Q: The target is a dynein light chain from Selaginella moellendorffii, and the binder is a nanobody.
Target sequence: MSSSSSLSKLVRLKAADMGVTMQEHAFYCANQVLDAMDKLHCKRVAWTLKKEFDKAYGPAWHCIVGTSFGSYVTHSVGGFLYFSIGKVSVLLFQTAVELIEHH
Starting nanobody: QVQLVESGGRLVQTGGSLRLSCAASGDTSSILLMGWFRQAPGKEREFVAAIYAGSGITYYADSVAGRFTISRDNAKNTVALQMNSLKPEDTAIYYCAAGVFDSSGELKLYWGQGTQVTVSS

Modelled complex:
């Protein structure tokens, strides 16, 4: 019953401005975190993807996960991915980071 | 369209090793991943291993982790499954599979005809 669902069968790519290797990384990470949970926890999926992408590609990544949402975002070139896996949609995107000087 | 042809299935003894191969042909440019599934008599087809076409990231079912290794020859659009420390419960028909995005972004699965692996005690 807790068998891995081969969730790659359920991936639907909705929109991308992202290299293929990075897209595959996102699909893999989403599959792994979903397979590890017994109930859907959208925030945990979003946190996992955001943290993994910050680590792998540098900040700042943002991730929204849900079964129904609208979105409009501005993103860095090459840093945008919108896909579904199973019944959840995932929006993953990067923005620029600017350090703010302290007084 | 993608066509998949498996080879390498045969009879081996428990503890033995075997290497399966799968060649993809046709419209292979949109392949997201390739992998292996297996079906034992009286059971449902189950996932074994997969490899992503671009990144080379691999992943495995828990039952084969550490014993099986999937690899890809990008120049020939082939994947291989190296199976070590084989057990009688690994006996199954092994199917190659490829996941391909269609023009609408949906993932379609293509299957080979299967190759029989039998592990004797």
């Amino acid at each position: 019953m807790s068998s891995s669902s081969s969730l790659s069968k359920l991936v639907r790519l909705k929109a991308a401005d992202m290299g293929v290797t990075m897209q595959e990384h996102a699909f893999y990470c989403a599959n792994q975190v979903l397979d590890a949970m017994d109930k859907l926890h959208c925030k945990r999926v979003a946190w996992t993807l955001k943290k993994e992408f910050d680590k792998a590609y540098g900040p700042a990544w943002h991730c929204i996960v849900g079964t129904s949402f609208g979105s409009y975002v501005t993103h860095s070139v090459g840093g945008f991915l919108y896909f579904s896996i199973g019944k959840v949609s995932v929006l993953l995107f990067q923005t620029a980071v600017e350090l703010i000087e302290h007084h | 369209q993608v066509q998949l042809v498996e080879s390498g299935g045969r009879l081996v003894q428990t503890g033995g090793s075997l290497r399966l191969s799968c060649a993809a042909s046709g419209d292979t440019s949109s392949i997201l991943l390739m992998g292996w599934f297996r079906q034992a008599p009286g059971k449902e087809r189950e996932f074994v291993a997969a490899i992503y076409a671009g990144s080379g990231i691999t992943y495995y079912a828990d039952s084969v982790a550490g014993r099986f290794t999937i690899s890809r020859d990008n120049a020939k659009n082939t994947v291989a499954l190296q199976m070590n420390s084989l057990k009688p419960e690994d006996t199954a028909i092994y199917y190659c599979a490829a996941g391909v995005f269609d023009s609408s972004g949906e993932l379609k699965l293509y299957w080979g005809q299967g190759t029989q692996v039998t592990v004797s005690s």
Everything here, structures and outcomes alike, is computed by a model that scores the interface; nothing is measured. Residues are counted straight along each chain. The first mutant changes the starting design, our first template, at Ile57 in CDR2 and Gly105 in CDR3. Any binding penalty from I57K+G105M?

A: Yes, a large predicted penalty. In the template, the binder's Ile57 packs against the target's His25 and Tyr28, while Gly105 pairs backbone to backbone with the target's Leu13. With Lys57 and Met105 the model finds no placement it trusts. Lysine probably suits that largely aromatic spot poorly because it is charged, but the pair can't be separated here. The template stays.

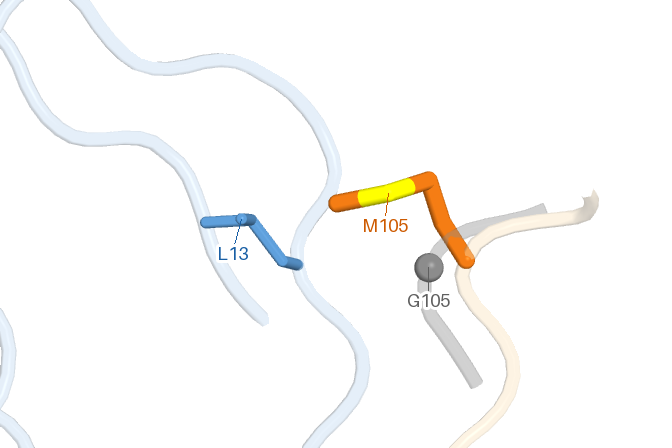
G105M beside the target's Leu13, with the old side chain in gray, the new one in orange and the target in blue, the mutant laid onto the earlier pose. Throughout, dashed lines are the polar contacts of just the one model drawn; the discussion ignores those that don't recur across predictions.

Q: Now a smaller replacement at the same CDR3 glycine, on its own. Suppose G105A were present. Would this binder become a poorer binder of the target?

A: Yes, a much poorer one, by prediction. Gly105 offers only backbone, and that backbone pairs with the target's Leu13. Alanine adds a single methyl group, yet the model loses its reliable placement. The likely inference is that there is little room for any side chain here. The template is unchanged.

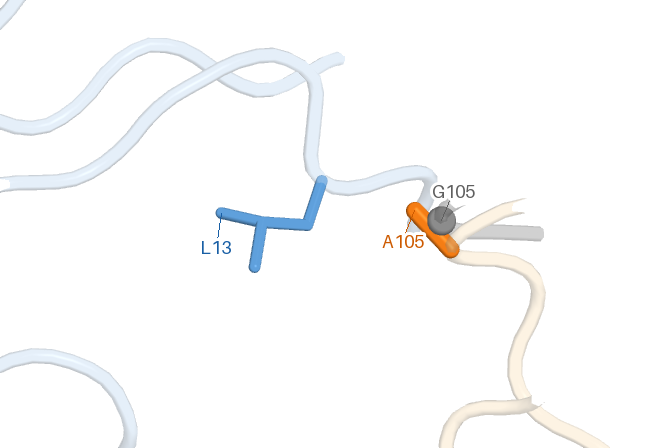
G105A, close to the target's Leu13.

Q: Next is CDR1, where the binder's Leu33 packs on the target's Ser8. Should I expect L33I to boost binding?

A: Yes, a boost is predicted. Ile33 packs on the target's Leu7 instead of Ser8, and the binder's Tyr59 gains a side-chain hydrogen bond to the backbone of Leu7. A plausible reason is that a greasy side chain now meets a greasy partner rather than a polar one. L33I is carried forward into the template.

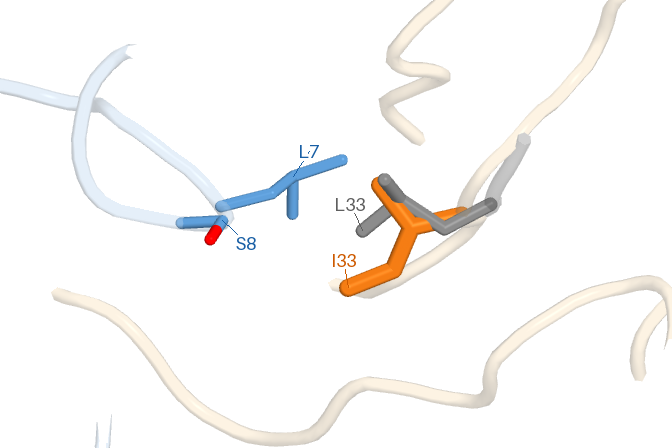
L33I, with the target's Leu7 and Ser8.

Q: In CDR2, Tyr52 lays its ring against the target's Glu24 and Tyr28. Any binding penalty from Y52P?

A: Yes, a large one is predicted. The modelled binder shifts to another site, where Pro52 packs on the target's Ala56, Tyr57 and Gly58, and the old contacts are gone. Proline has no aromatic ring to offer Tyr28, which may be why the original site no longer holds the binder. The template keeps Tyr52.

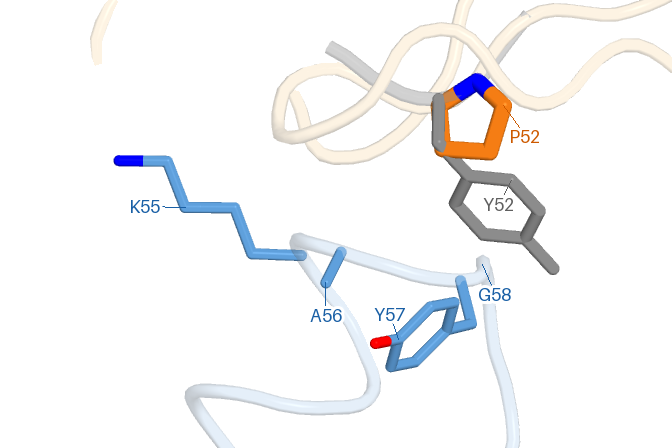
Y52P near the target's Lys55, Ala56, Tyr57 and Gly58, with the old binder laid onto the new pose.

Q: Two replacements come together now: Gly54 in CDR2, whose backbone hydrogen-bonds to the target's Glu24, and Val100 in CDR3, which has no steady contact with the target. Suppose G54R+V100L were present. Would this binder become a poorer binder?

A: No, a better one, as modelled. Arg54 keeps the backbone hydrogen bond to Glu24 and adds a side chain that packs on the target's Val20 and Glu24. Leu100 still makes no steady contact. The new packing at 54 is the visible change and a likely contributor, though the two were not tested apart. Both join the template.

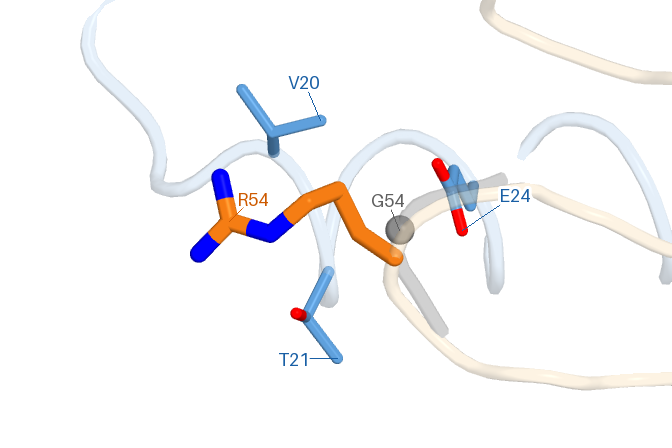
G54R, with the target's Val20, Thr21 and Glu24.

Q: Back in CDR1, Leu32 packs on the target's Glu24 and Phe27. Should I expect L32D to boost binding?

A: No, expect a steep decline, according to the model. No dependable placement survives with Asp32. Aspartate swaps a greasy side chain for a negative charge, which should suit neither the ring of Phe27 nor the like charge of Glu24. The template retains Leu32.

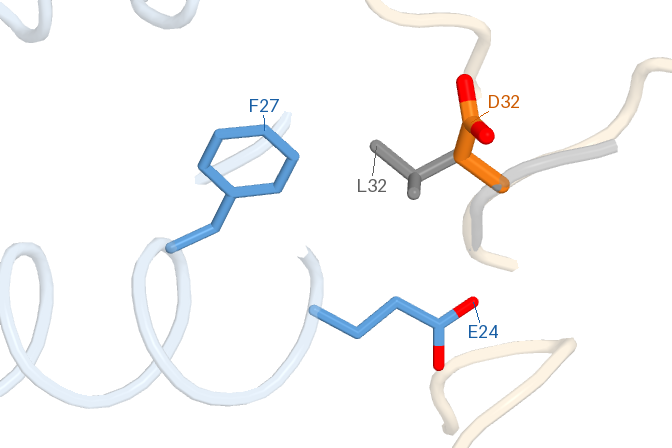
L32D beside the target's Glu24 and Phe27, the mutant laid onto the earlier pose.

Q: Thr58, in CDR2, only grazes the target's Tyr28. Any binding penalty from T58S?

A: None, and no bonus either, in the predictions. Ser58 loses that glancing touch, while the neighbouring Ile57 picks up packing on the target's His25. Such a small change in a side chain at the edge of the contact plausibly matters little. The replacement isn't carried forward.

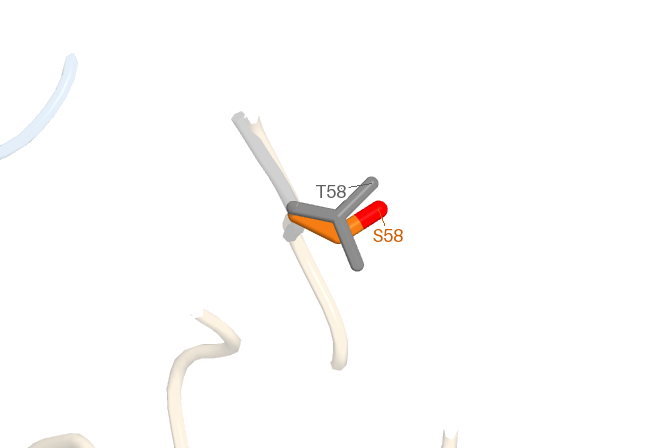
T58S, with no target residue close enough to be drawn.

Q: The next mutant alters CDR3 twice. Phe101 packs on the target's Val11, Leu13 and Phe27, and Leu109 lightly touches Ser8. Suppose F101Y+L109G were present. Would this binder become a poorer binder?

A: Yes, a far poorer one is predicted. The binder takes up a different pose, in which Tyr101 packs on the target's Tyr28 and Asn31 and hydrogen-bonds to Asn31, while Gly109 has no steady contact. Tyrosine's added hydroxyl may fit badly among the greasy residues that held Phe101, but losing Leu109 could also contribute. The template stands.

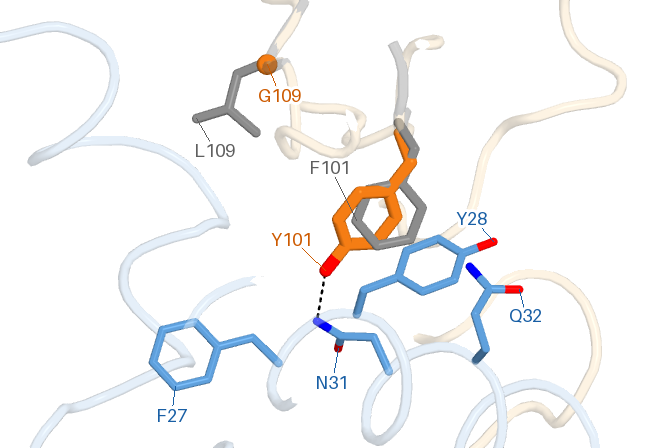
F101Y and L109G near the target's Phe27, Tyr28, Asn31 and Gln32, with the old binder laid onto the new pose.

Q: Here Leu32 of CDR1, which packs on the target's Glu24 and Phe27, changes along with Ser55 of CDR2, which packs on Glu24 and hydrogen-bonds to it through both backbone and side chain. Should I expect L32F+S55Y to boost binding?

A: No, expect a sharp decline, on the model's evidence. Neither Phe32 nor Tyr55 appears in a placement worth trusting. Both side chains are bulkier than the ones they replace, so crowding is a reasonable guess, but the result doesn't say which one does the damage. Neither is kept.

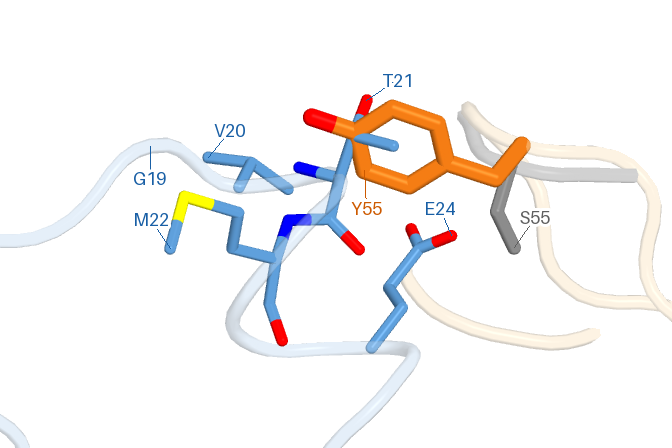
S55Y, with the target's Gly19, Val20, Thr21, Met22 and Glu24, the mutant laid onto the earlier pose.

Q: Leu32 again, this time with Leu107 of CDR3, which packs on the target's Ser8 and pairs backbone to backbone with Val11. Any binding penalty from L32V+L107F?

A: Yes, a heavy one is expected. The model gives no firm placement for the mutant. Valine is smaller than leucine and phenylalanine is larger, so either size change might upset the fit, and the two can't be told apart. The template keeps both leucines.

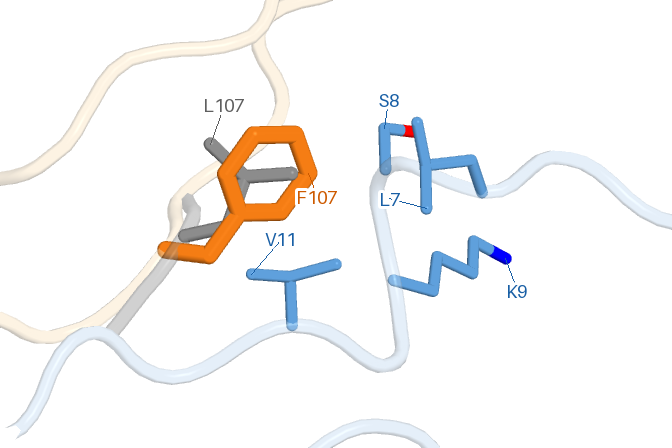
L107F, with the target's Leu7, Ser8, Lys9 and Val11, the mutant laid onto the earlier pose.

Q: Three replacements now: Met34 in CDR1, with no steady contact, and in CDR2 Ala53, which brushes the target's Glu24, and Thr58, which brushes Tyr28. Suppose M34T+A53S+T58S were present. Would this binder become a poorer binder?

A: No, a better one, by prediction. Direct contacts change little: Thr34 lightly touches the target's Leu7, Ser53 still brushes Glu24, and Ser58 has no steady contact. Elsewhere, the binder's Ile57 packs on His25 and Leu109 on Leu7. T58S alone made about no difference, so the gain probably needs one or both of the others, but the contacts don't settle it. All three enter the template.

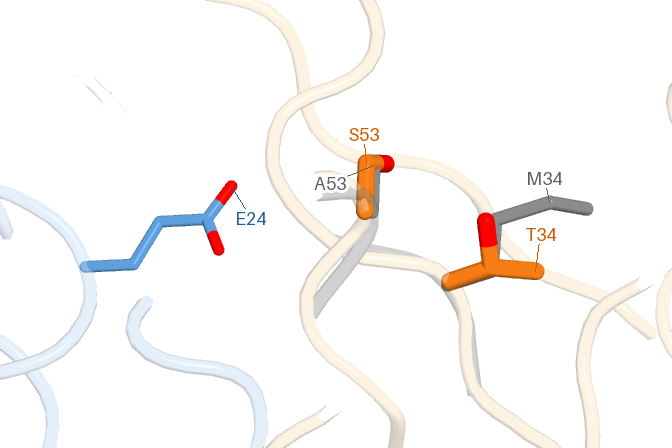
A53S and M34T, with the target's Glu24.

Q: Gly56, in CDR2, lightly touches the target's Glu24. Should I expect G56I to boost binding?

A: No, expect a severe decline in the computed ranking. With Ile56 the model has no reliable placement to show. A bulky, greasy side chain replaces a bare glycine, so lack of space is the likely problem, though without a trusted pose it remains a guess. The glycine stays.

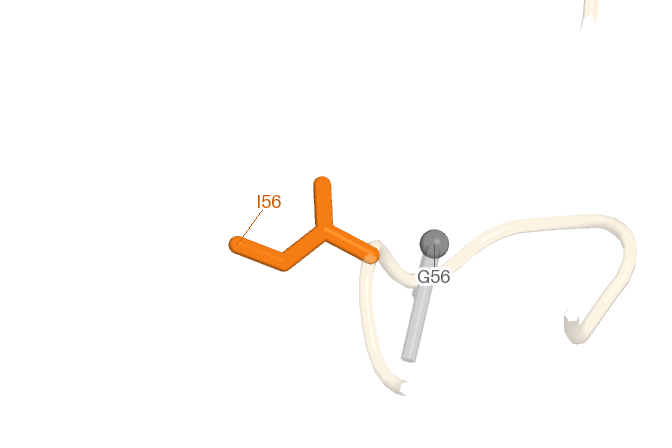
G56I, laid onto the earlier pose, with no target residue close enough to be drawn.

Q: Arg54, carried in the template, packs on the target's Val20 and Glu24, and its backbone hydrogen-bonds to Glu24. Any binding penalty from R54S?

A: None, and no bonus either, as predicted. Ser54 still packs on Val20, keeps the backbone bond to Glu24 and gains a hydrogen bond to the target's Thr21. That new polar contact may make up for the lost packing on Glu24. It also suggests that arginine's charge is not essential here. The template keeps Arg54.

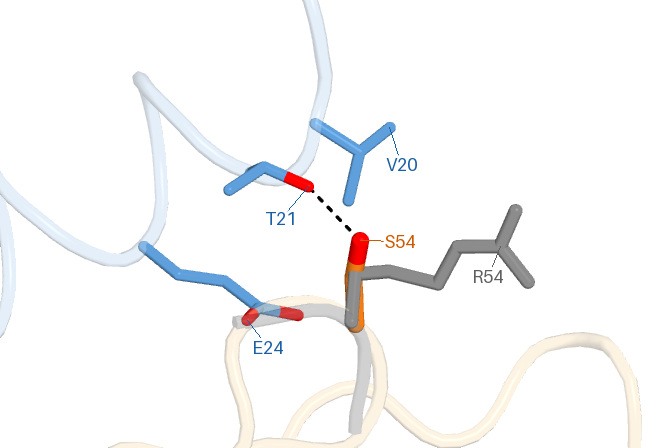
R54S, with the target's Val20, Thr21 and Glu24.

Q: The next mutant joins three sites: Leu32 on the target's Glu24 and Phe27, Arg54 on Val20 and Glu24, and Leu107 on Ser8 and Val11. Suppose L32M+R54Y+L107Q were present. Would this binder become a poorer binder?

A: Yes, a far poorer one, in the model's view. Met32 holds on to Phe27 but loses Glu24. Tyr54 keeps all of Arg54's contacts. Gln107 keeps the backbone pairing with Val11 and adds a side-chain hydrogen bond to Val11's backbone, but no longer packs on Ser8. The binder's Ser55 also stops packing on Glu24. Suspicion falls more on 32 and 107 than on 54, without proof. The template is unchanged.

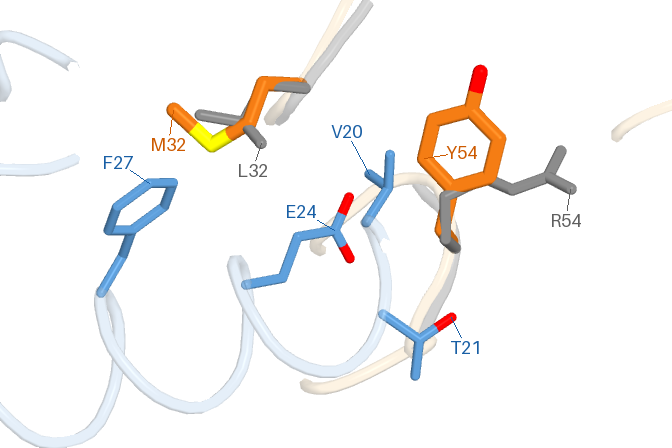
R54Y and L32M, with the target's Val20, Thr21, Glu24 and Phe27.

Q: This one puts back three of the starting residues: Leu33 for the Ile that packs on the target's Leu7, Ala53 for the Ser that brushes Glu24, and Gly54 for the Arg on Val20 and Glu24. Should I expect I33L+S53A+R54G to boost binding?

A: No, expect a plain decline, by prediction. Leu33 still packs on Leu7 and Ala53 still brushes Glu24. Gly54 keeps its backbone bond to Glu24 but loses the side-chain packing, while Ser55 gains some on Thr21. The missing side chain at 54 is the clearest loss, though the three changes can't be separated. None is adopted.

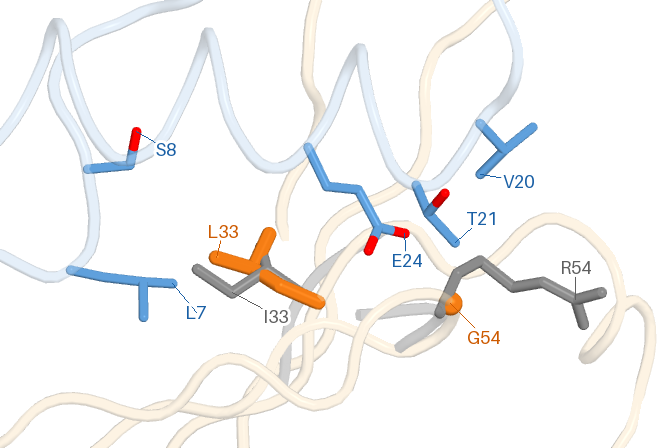
R54G and I33L, with the target's Leu7, Ser8, Val20, Thr21 and Glu24.

Q: Now Tyr52, which packs on the target's Glu24, Phe27 and Tyr28, changes with Phe101, on Val11, Leu13 and Phe27, and Leu107, on Ser8 and Val11. Any binding penalty from Y52T+F101M+L107F?

A: Yes, a very large one is predicted, with no placement the model can stand behind. Two aromatic rings facing the target's Phe27 disappear at once, which is probably costly, but the share owed to each replacement is unknown. The template survives intact.

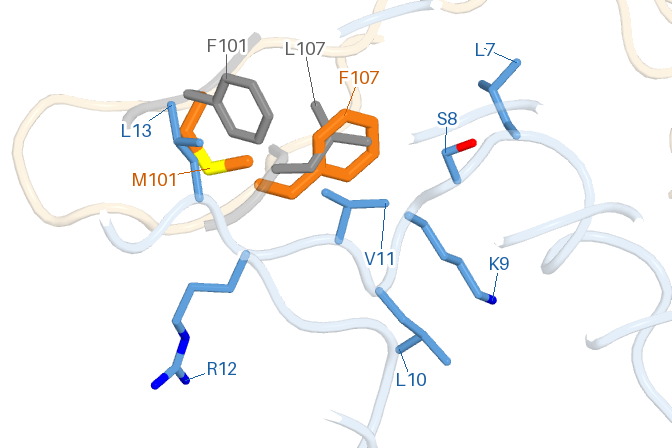
L107F and F101M, with the target's Leu7, Ser8, Lys9, Leu10, Val11, Arg12 and Leu13, the mutant laid onto the earlier pose.

Q: Which design is the overall best, then?

A: The template formed when M34T+A53S+T58S joined L33I and G54R+V100L. It is predicted to be far better than the start, with a confidently modelled interface.
Final nanobody: QVQLVESGGRLVQTGGSLRLSCAASGDTSSILITGWFRQAPGKEREFVAAIYSRSGISYYADSVAGRFTISRDNAKNTVALQMNSLKPEDTAIYYCAAGLFDSSGELKLYWGQGTQVTVSS

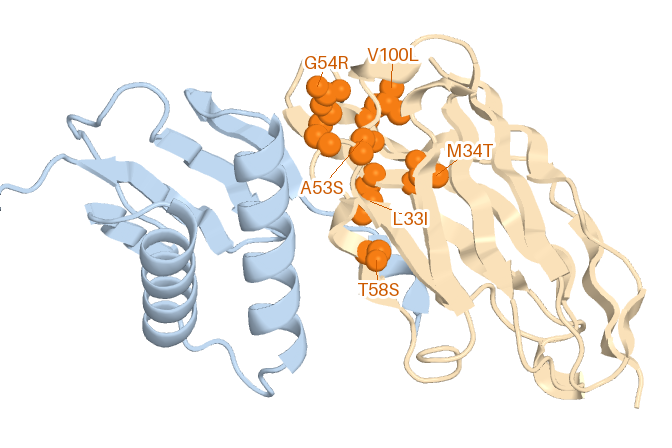
The whole final complex, with the target in pale blue, the binder in pale orange and the side chains that differ from the start as orange spheres.

Q: What does this target want from a binder?

A: The predictions favor a greasy and aromatic core. Leu32 sits on the target's Glu24 and Phe27, Tyr52 on those two and Tyr28, and Phe101 on Val11, Leu13 and Phe27. Asp at 32 and Pro at 52 each fail alone; the other replacements tried at these three positions fail only in company, so their own cost is uncertain.

Keep Gly105 bare for its backbone pairing with Leu13, since even alanine fails, and keep Gly56 too, since isoleucine fails there. Leu107 pairs with Val11 and packs on Ser8; Phe and Gln appear there only in failing combinations. Ser55 serves Glu24 with hydrogen bonds, and Tyr there is doubtful for the same reason.

Position 33 favors isoleucine over leucine, against Leu7. Position 54 seems to want a side chain that reaches Val20, with Arg and Ser about equal. Ile57 fits His25 and Tyr28, and a lysine there looks risky, though it was tried only alongside G105M. Avoid charge in the greasy core and bulk at the glycines.